An arginine, its long side chain ending in a flat, positively charged group, lay between a glutamate and a methionine on a helix of the target, a DUF2325 domain-containing protein from Bacillota.

Target: MSVVIIGGHERMERIYKDTGKKHGCKVKVFTKMQGNLMKRIGNPDYIVTFTDVVSHKLLDMTMKISRKKNIPNLRCHNSSLQALENALMEVKSNAKVNSLKKNQI

Starting antibody Fv: VH: EVQLVESGGGLVQPGGSLRLSCAASGYTFDDYKMNWVRQAPGKGLEWVGMIKPKDDETRYNQKFKDRFTISVDKSKNTLYLQMNSLRAEDTAVYYCARDKDDDNGDIFAYWGQGTLVTVSS VL: DIQMTQSPSSLSASVGDRVTITCRASKTVDVLLAWYQQKPGKAPKLLIYSASNLQSGVPSRFSGSGSGTDFTLTISSLQPEDFATYYCQQFWTLPLTFGQGTKVEIK

Co-folded model of the target and the binder:
Amino acid sequence: MSVVIIGGHERMERIYKDTGKKHGCKVKVFTKMQGNLMKRIGNPDYIVTFTDVVSHKLLDMTMKISRKKNIPNLRCHNSSLQALENALMEVKSNAKVNSLKKNQI
Amino acid sequence: EVQLVESGGGLVQPGGSLRLSCAASGYTFDDYKMNWVRQAPGKGLEWVGMIKPKDDETRYNQKFKDRFTISVDKSKNTLYLQMNSLRAEDTAVYYCARDKDDDNGDIFAYWGQGTLVTVSS
Amino acid sequence: DIQMTQSPSSLSASVGDRVTITCRASKTVDVLLAWYQQKPGKAPKLLIYSASNLQSGVPSRFSGSGSGTDFTLTISSLQPEDFATYYCQQFWTLPLTFGQGTKVEIK
């Protein structure tokens, strides 16, 4: 499962990546706006966005990318390690539910 | 084996200048941030600043801005602290310290033995 | 700047005692906290990083816990070599700041 994390504290980037690995996720982290963000985000299974620490420009671009590519985006108002742990569990649960709905058809 | 050895400490008068050196060995010098940390006699630890040897990016505790300059000589694997306009309160043991990990962490896994700077009349 | 306040400033304990030292940050540092041990005339030694991770070569009687603003270093059974001063250090933001230290003395 691939997850892109948007926002949060820049000094937490390594911890965000390591936590994703502990949860069996392939993780990319972007705490600030970068050139070519559309390409760099790619097509992850899920986006997790920390809204408490994120630039307006990075947030706006992420929302555009999420809508354009139909990538689910879980918004978290808290960028702590515990909040990421909770978000990753929720993301994994939501991906299971979405997969089960598709298979019921 | 990672080794850090400070030198250049000594007695200096107020208003004077002093340059400290930290000779590093046992690792790829350019790959890790280097820091200066000081400790006044009988007091706690105080971060002075850091440098990334790869690109010379520096960050300073604002307390020391404009008086202290951190630099490196990559050909000698040596970290420097240039201290100017020294005051009595700058009397301390000065440590060089290397980060535990590459660019992240700001956690000091390797320390030199320290060099004493005494600023008095 | 983030102030780091340690409690107690000093303590006396016997070999075999369980010792607990606390560190409080003036603002959240999440888990970006380290613990150091320093003996007289020596450089500090890293014990714990990222609140709870034991540094390589550090005895398992040392442990760290906490997040946010409140952190604890625990020595489960104090040994003679553990009499030292202990410092916490935040690395959430610059400037990096340390607690004032906790001196652990033999009773």

All structures, and all gains or losses in binding, were computed rather than measured. H: and L: mark the antibody's heavy and light chains, each numbered sequentially, and unprefixed residues belong to the target. Each mutant was made from, and compared with, the best design so far, called the parent.

## Mutant 1

L:V31D/L:S50N was predicted to reduce binding. The edits put a charge in CDR-L1 and an amide in CDR-L2, but neither parent nor mutant could be placed reliably on the target, so contacts offered no explanation.

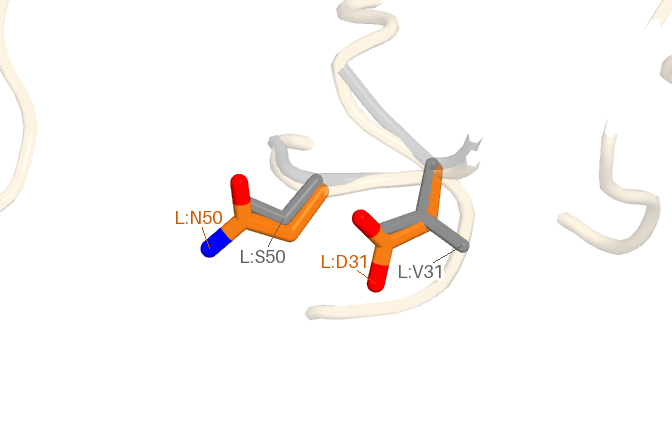
L:V31D/L:S50N, with the old binder laid onto the new pose, old side chains gray and new ones orange; target residues, elsewhere blue, are too distant to appear. Here and below, any dashes link polar atoms that lie close in one sampled model; the discussion ignores those that don't recur across predictions.

## Mutant 2

The modelled interaction of L:D30Y/L:W92N lost strength against the parent. CDR-L1 gained an aromatic side chain and CDR-L3 gave one up, again without a dependable binding geometry.

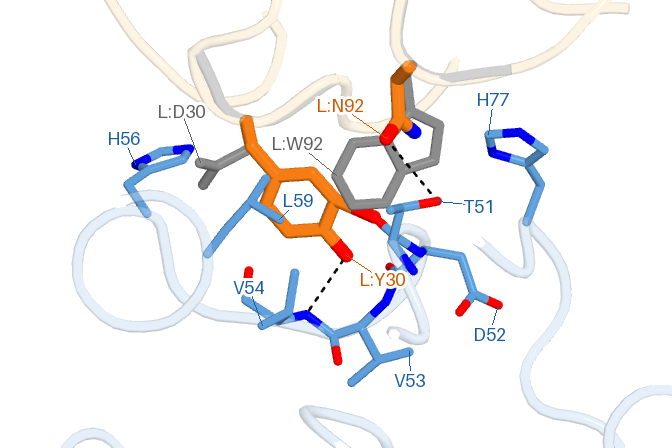
L:D30Y/L:W92N near T51 to V54, H56, L59 and H77, with the old binder laid onto the new pose.

## Mutant 3

Introducing L:L32M/L:F91Y brought a decline in predicted binding. A more flexible side chain and an added hydroxyl left the placement uncertain, and the starting design remained the parent.

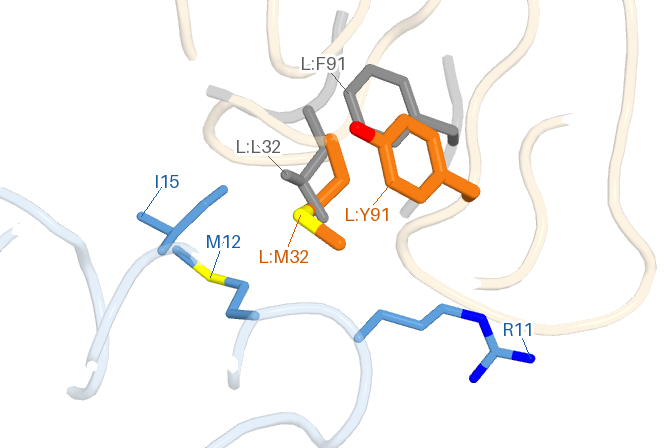
L:L32M/L:F91Y with R11, M12 and I15.

## Mutant 4

H:G105A/L:Y49D increased the expected affinity and became the parent. A defined complex emerged, in which H:A105 of CDR-H3 rested against R14 and the framework residue L:D49 formed a salt bridge with it. Arginine offers both a hydrocarbon stem for packing and a charge for pairing, so either edit could have helped.

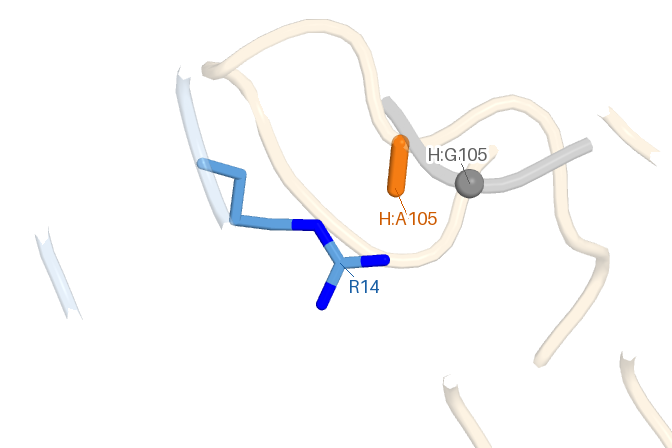
H:G105A beside R14.

## Mutant 5

L:D49E/L:N53D was predicted to reduce binding sharply. In the parent, L:D49 had paired with R14, while L:N53 of CDR-L2 had no lasting contact. The mutant had no reliable placement, perhaps because the longer acid fitted poorly or the neighbouring acids repelled each other.

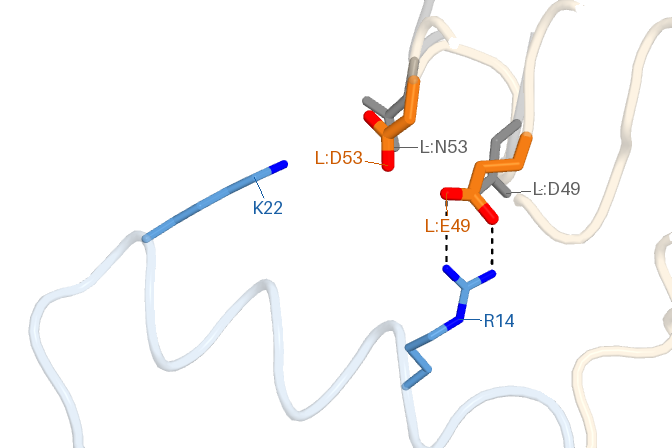
L:D49E/L:N53D with R14 and K22.

## Mutant 6

The computed interaction of L:L94F was far weaker than the parent's. This CDR-L3 leucine had lain against R11, and replacing it was enough to leave the complex undefined. The larger, rigid ring probably did not fit beside the arginine.

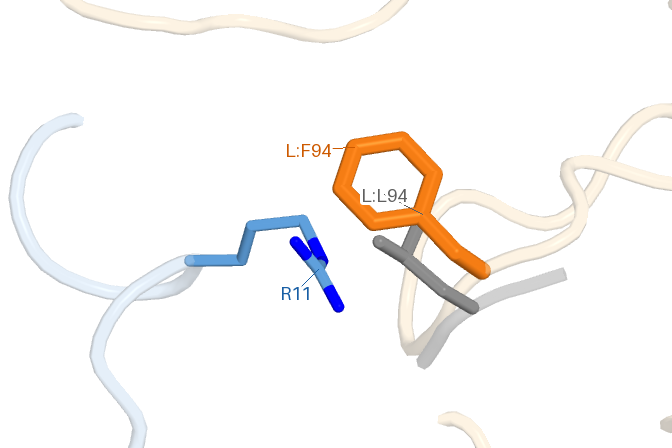
L:L94F beside R11.

## Mutant 7

Introducing H:D106E/L:L94D improved predicted binding, and both edits were kept. The positions exchanged roles at R11: H:D106 had formed a salt bridge whereas H:E106 only packed, and L:D94 formed a salt bridge where leucine had packed. CDR-L3 may have been the better place from which to meet this charge, although neither edit was tested alone.

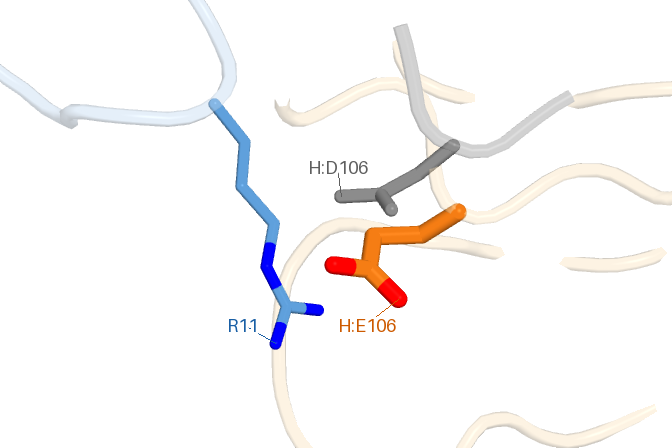
H:D106E beside R11.

## Mutant 8

H:K100I/L:D49Y decreased the expected affinity. Isoleucine removed a positive charge close to R14, which should have been favorable, but restoring tyrosine removed the salt bridge from L:D49 to that arginine. Neither new residue held a contact. The lost pairing plausibly outweighed both the relief of repulsion and new packing between H:N104 and E10.

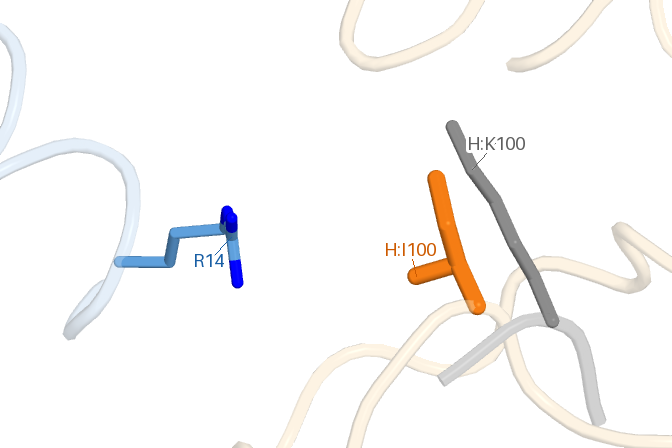
H:K100I with R14.

## Mutant 9

H:N104P/L:F91Q did essentially nothing to predicted binding. H:P104 settled against E10 and R11, which asparagine had only grazed, while L:Q91 lost the backbone hydrogen bond that L:F91 had made to R11. Elsewhere, the backbone of L:W92 bonded to R11, H:D103 gained packing and a salt bridge at R14, H:K100 no longer sat near R14, and H:E106 stopped packing against R11. Gains and losses apparently cancelled, and the parent was retained.

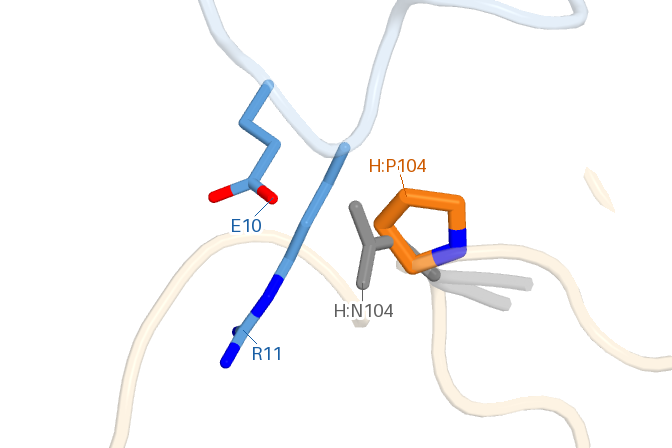
H:N104P with E10 and R11.

## Mutant 10

The modelled interaction of H:N104P alone kept about the strength of the parent, and the edit was not adopted. Proline again lay against E10 and R11, H:D103 paired with R14, and L:S50 met I15. These added contacts brought no clear benefit, and the similar result suggested that L:F91Q had also mattered little.

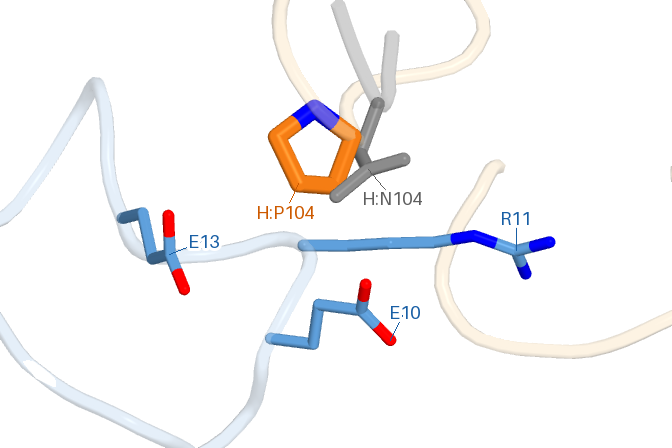
H:N104P with E10, R11 and E13.

## Mutant 11

Introducing L:D30Q/L:L96W brought a steep decline in predicted binding, and no dependable complex remained. L:D30 had fitted against M12 and S80 and hydrogen-bonded to the backbone of L81, whereas L:L96 had merely brushed R11. Glutamine may have been too long for that backbone bond, or tryptophan may have crowded the interface.

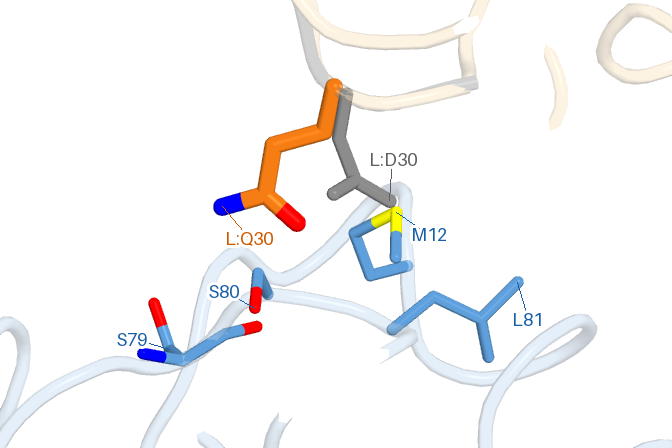
L:D30Q with M12, S79, S80 and L81.

## Mutant 12

L:L32F/L:T93R greatly decreased the expected affinity and left the placement uncertain. L:L32 had nestled among R11, M12 and I15, where a ring might not fit. L:T93 had made only glancing contact with R11, but an arginine there could have repelled it.

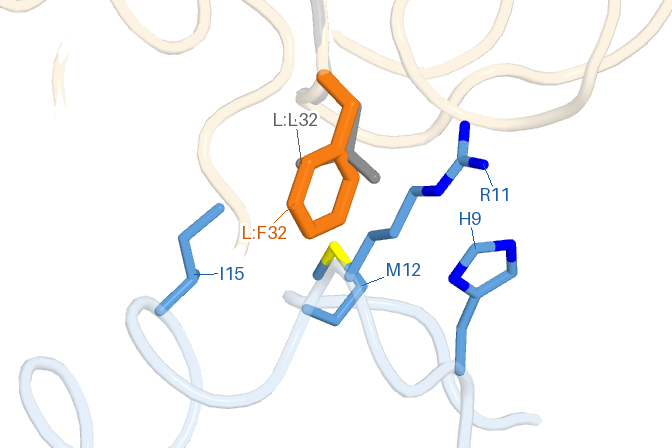
L:L32F with H9, R11, M12 and I15, the mutant laid onto the parent's pose.

## Mutant 13

H:D99N/L:F91P was predicted to improve binding and became the parent. Neither H:D99 nor H:N99 held the target, and L:P91 preserved the backbone hydrogen bond to R11. The differences lay elsewhere: H:D103 gained packing and a salt bridge at R14, H:N104 hydrogen-bonded to E13, and L:D49 lost its pairing with R14. One or both edits probably acted indirectly, by reshaping the loops.

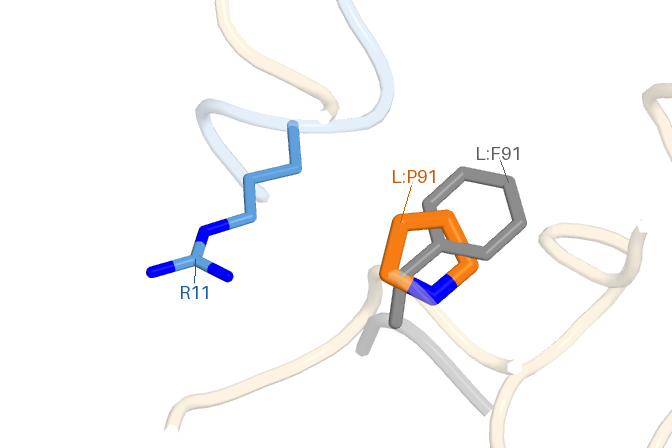
L:F91P beside R11.

## Mutant 14

The computed interaction of H:N104P/H:I107E lost much of the parent's strength, along with its defined geometry. H:N104 had by now been packing against E10 and R11 and hydrogen-bonding to E13 and the backbone of E10. Proline cannot donate hydrogen bonds, so an edit tolerated earlier may have become costly. Alternatively, a charge replacing H:I107, which had no persistent target contact, may have disturbed CDR-H3.

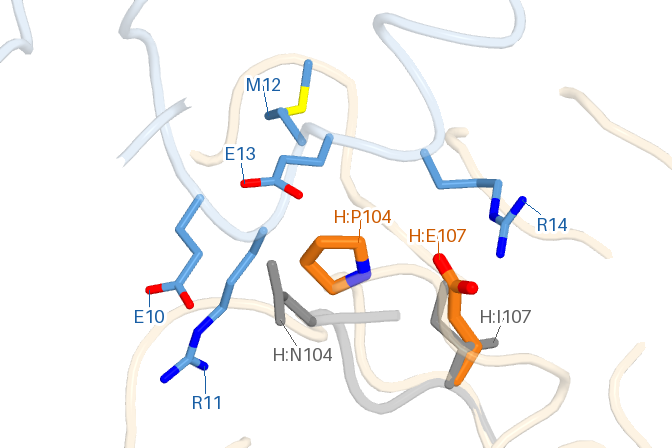
H:N104P/H:I107E with E10 to R14, the mutant laid onto the parent's pose.

## Mutant 15

Introducing H:N104D/L:D94K caused a large fall in predicted binding. H:D104 lost the asparagine's contacts, as might be expected of an acid facing E10 and E13. L:K94 replaced a salt bridge to R11 with a like charge, H:K33 also came near R11, and L:W92 lost its backbone bond to H9. A new salt bridge from H:E106 to R11, and the departure of H:R59 from that arginine, evidently did not compensate.

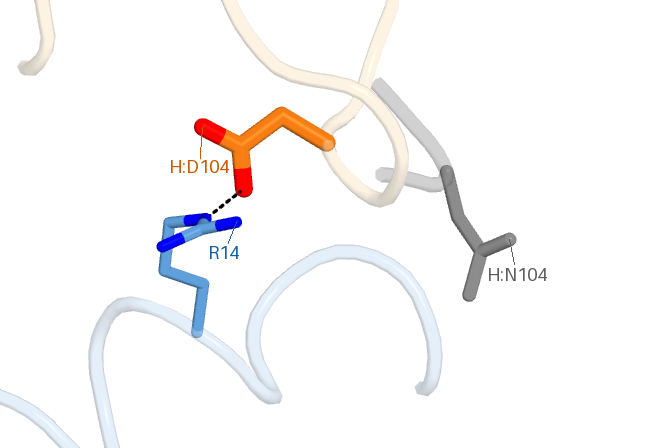
H:N104D with R14, the old binder laid onto the new pose.

## Mutant 16

H:D103G increased the expected affinity and was carried forward. The aspartate had packed and paired with R14, which glycine scarcely reached, so the contacts did not explain the gain. H:D101 and H:D102 formed salt bridges with R14 in this mutant, and glycine may have eased backbone strain or crowding among the acids.

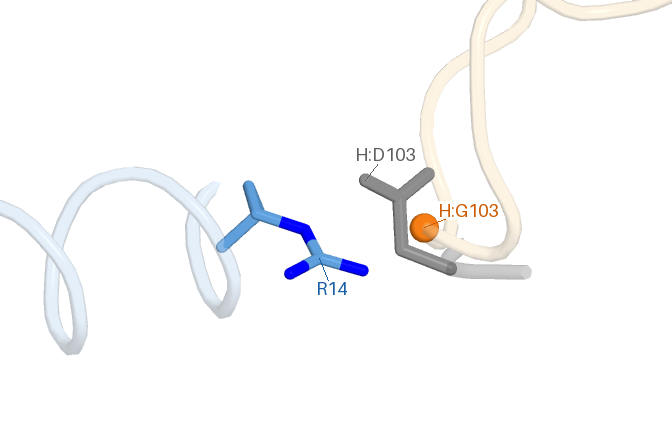
H:D103G beside R14.

## Mutant 17

H:D101Y/L:D30P was predicted to reduce binding severely, with no trustworthy placement. Tyrosine could not replace the salt bridge from H:D101 to R14. Proline lacked the carboxylate of L:D30, which had lain against M12 and S80 and bonded to the backbone of L81. Either loss could have been responsible.

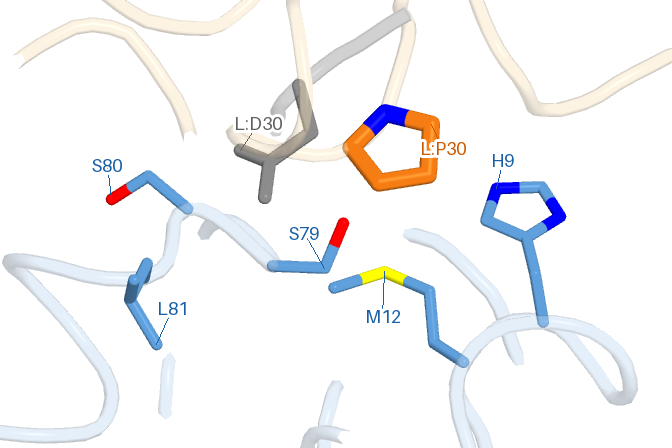
L:D30P with H9, M12, S79, S80 and L81.

## The resulting interface

Mutant 16 was the best design overall, carrying H:D99N/H:D103G/H:G105A/H:D106E and L:Y49D/L:F91P/L:L94D. Its predicted binding was far better than that of the starting design, although its interface was modelled with only moderate confidence.

Final design: VH: EVQLVESGGGLVQPGGSLRLSCAASGYTFDDYKMNWVRQAPGKGLEWVGMIKPKDDETRYNQKFKDRFTISVDKSKNTLYLQMNSLRAEDTAVYYCARNKDDGNAEIFAYWGQGTLVTVSS VL: DIQMTQSPSSLSASVGDRVTITCRASKTVDVLLAWYQQKPGKAPKLLIDSASNLQSGVPSRFSGSGSGTDFTLTISSLQPEDFATYYCQQPWTDPLTFGQGTKVEIK

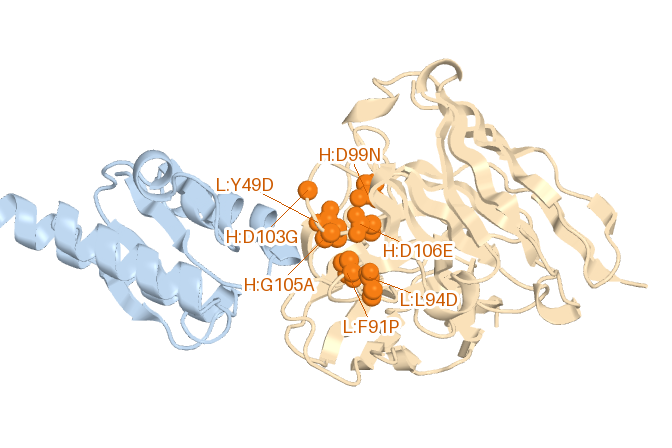
The final complex, with the target pale blue, the binder pale orange and side chains that differ from the start as orange spheres.

The predictions favored short acids facing the target's arginines: L:D94 at R11, and H:D101 and H:D102 at R14. Placement seemed to matter more than total charge, since glycine outperformed the adjoining H:D103. The acidic E10 and E13 were met by a neutral hydrogen-bond donor, H:N104. The hydrophobic M12 and I15 were covered by the modest aliphatic side chains of L:V31 and L:L32, with L:D30 reaching the backbone of L81. In CDR-L3, L:P91 and L:W92 made backbone bonds to R11 and H9 respectively, and the tryptophan also lay against H9 and M12.

The clearest thing to avoid was a bulky ring in place of L:D94. With less certainty, because the edits came in pairs, the predictions also disfavored adding positive charge near R11, putting an acid in place of H:N104, and replacing L:D30, L:L32 or H:D101. Overall, they favored a binder that paired the arginines with well-placed aspartates and covered the neighbouring hydrophobic patch without added bulk.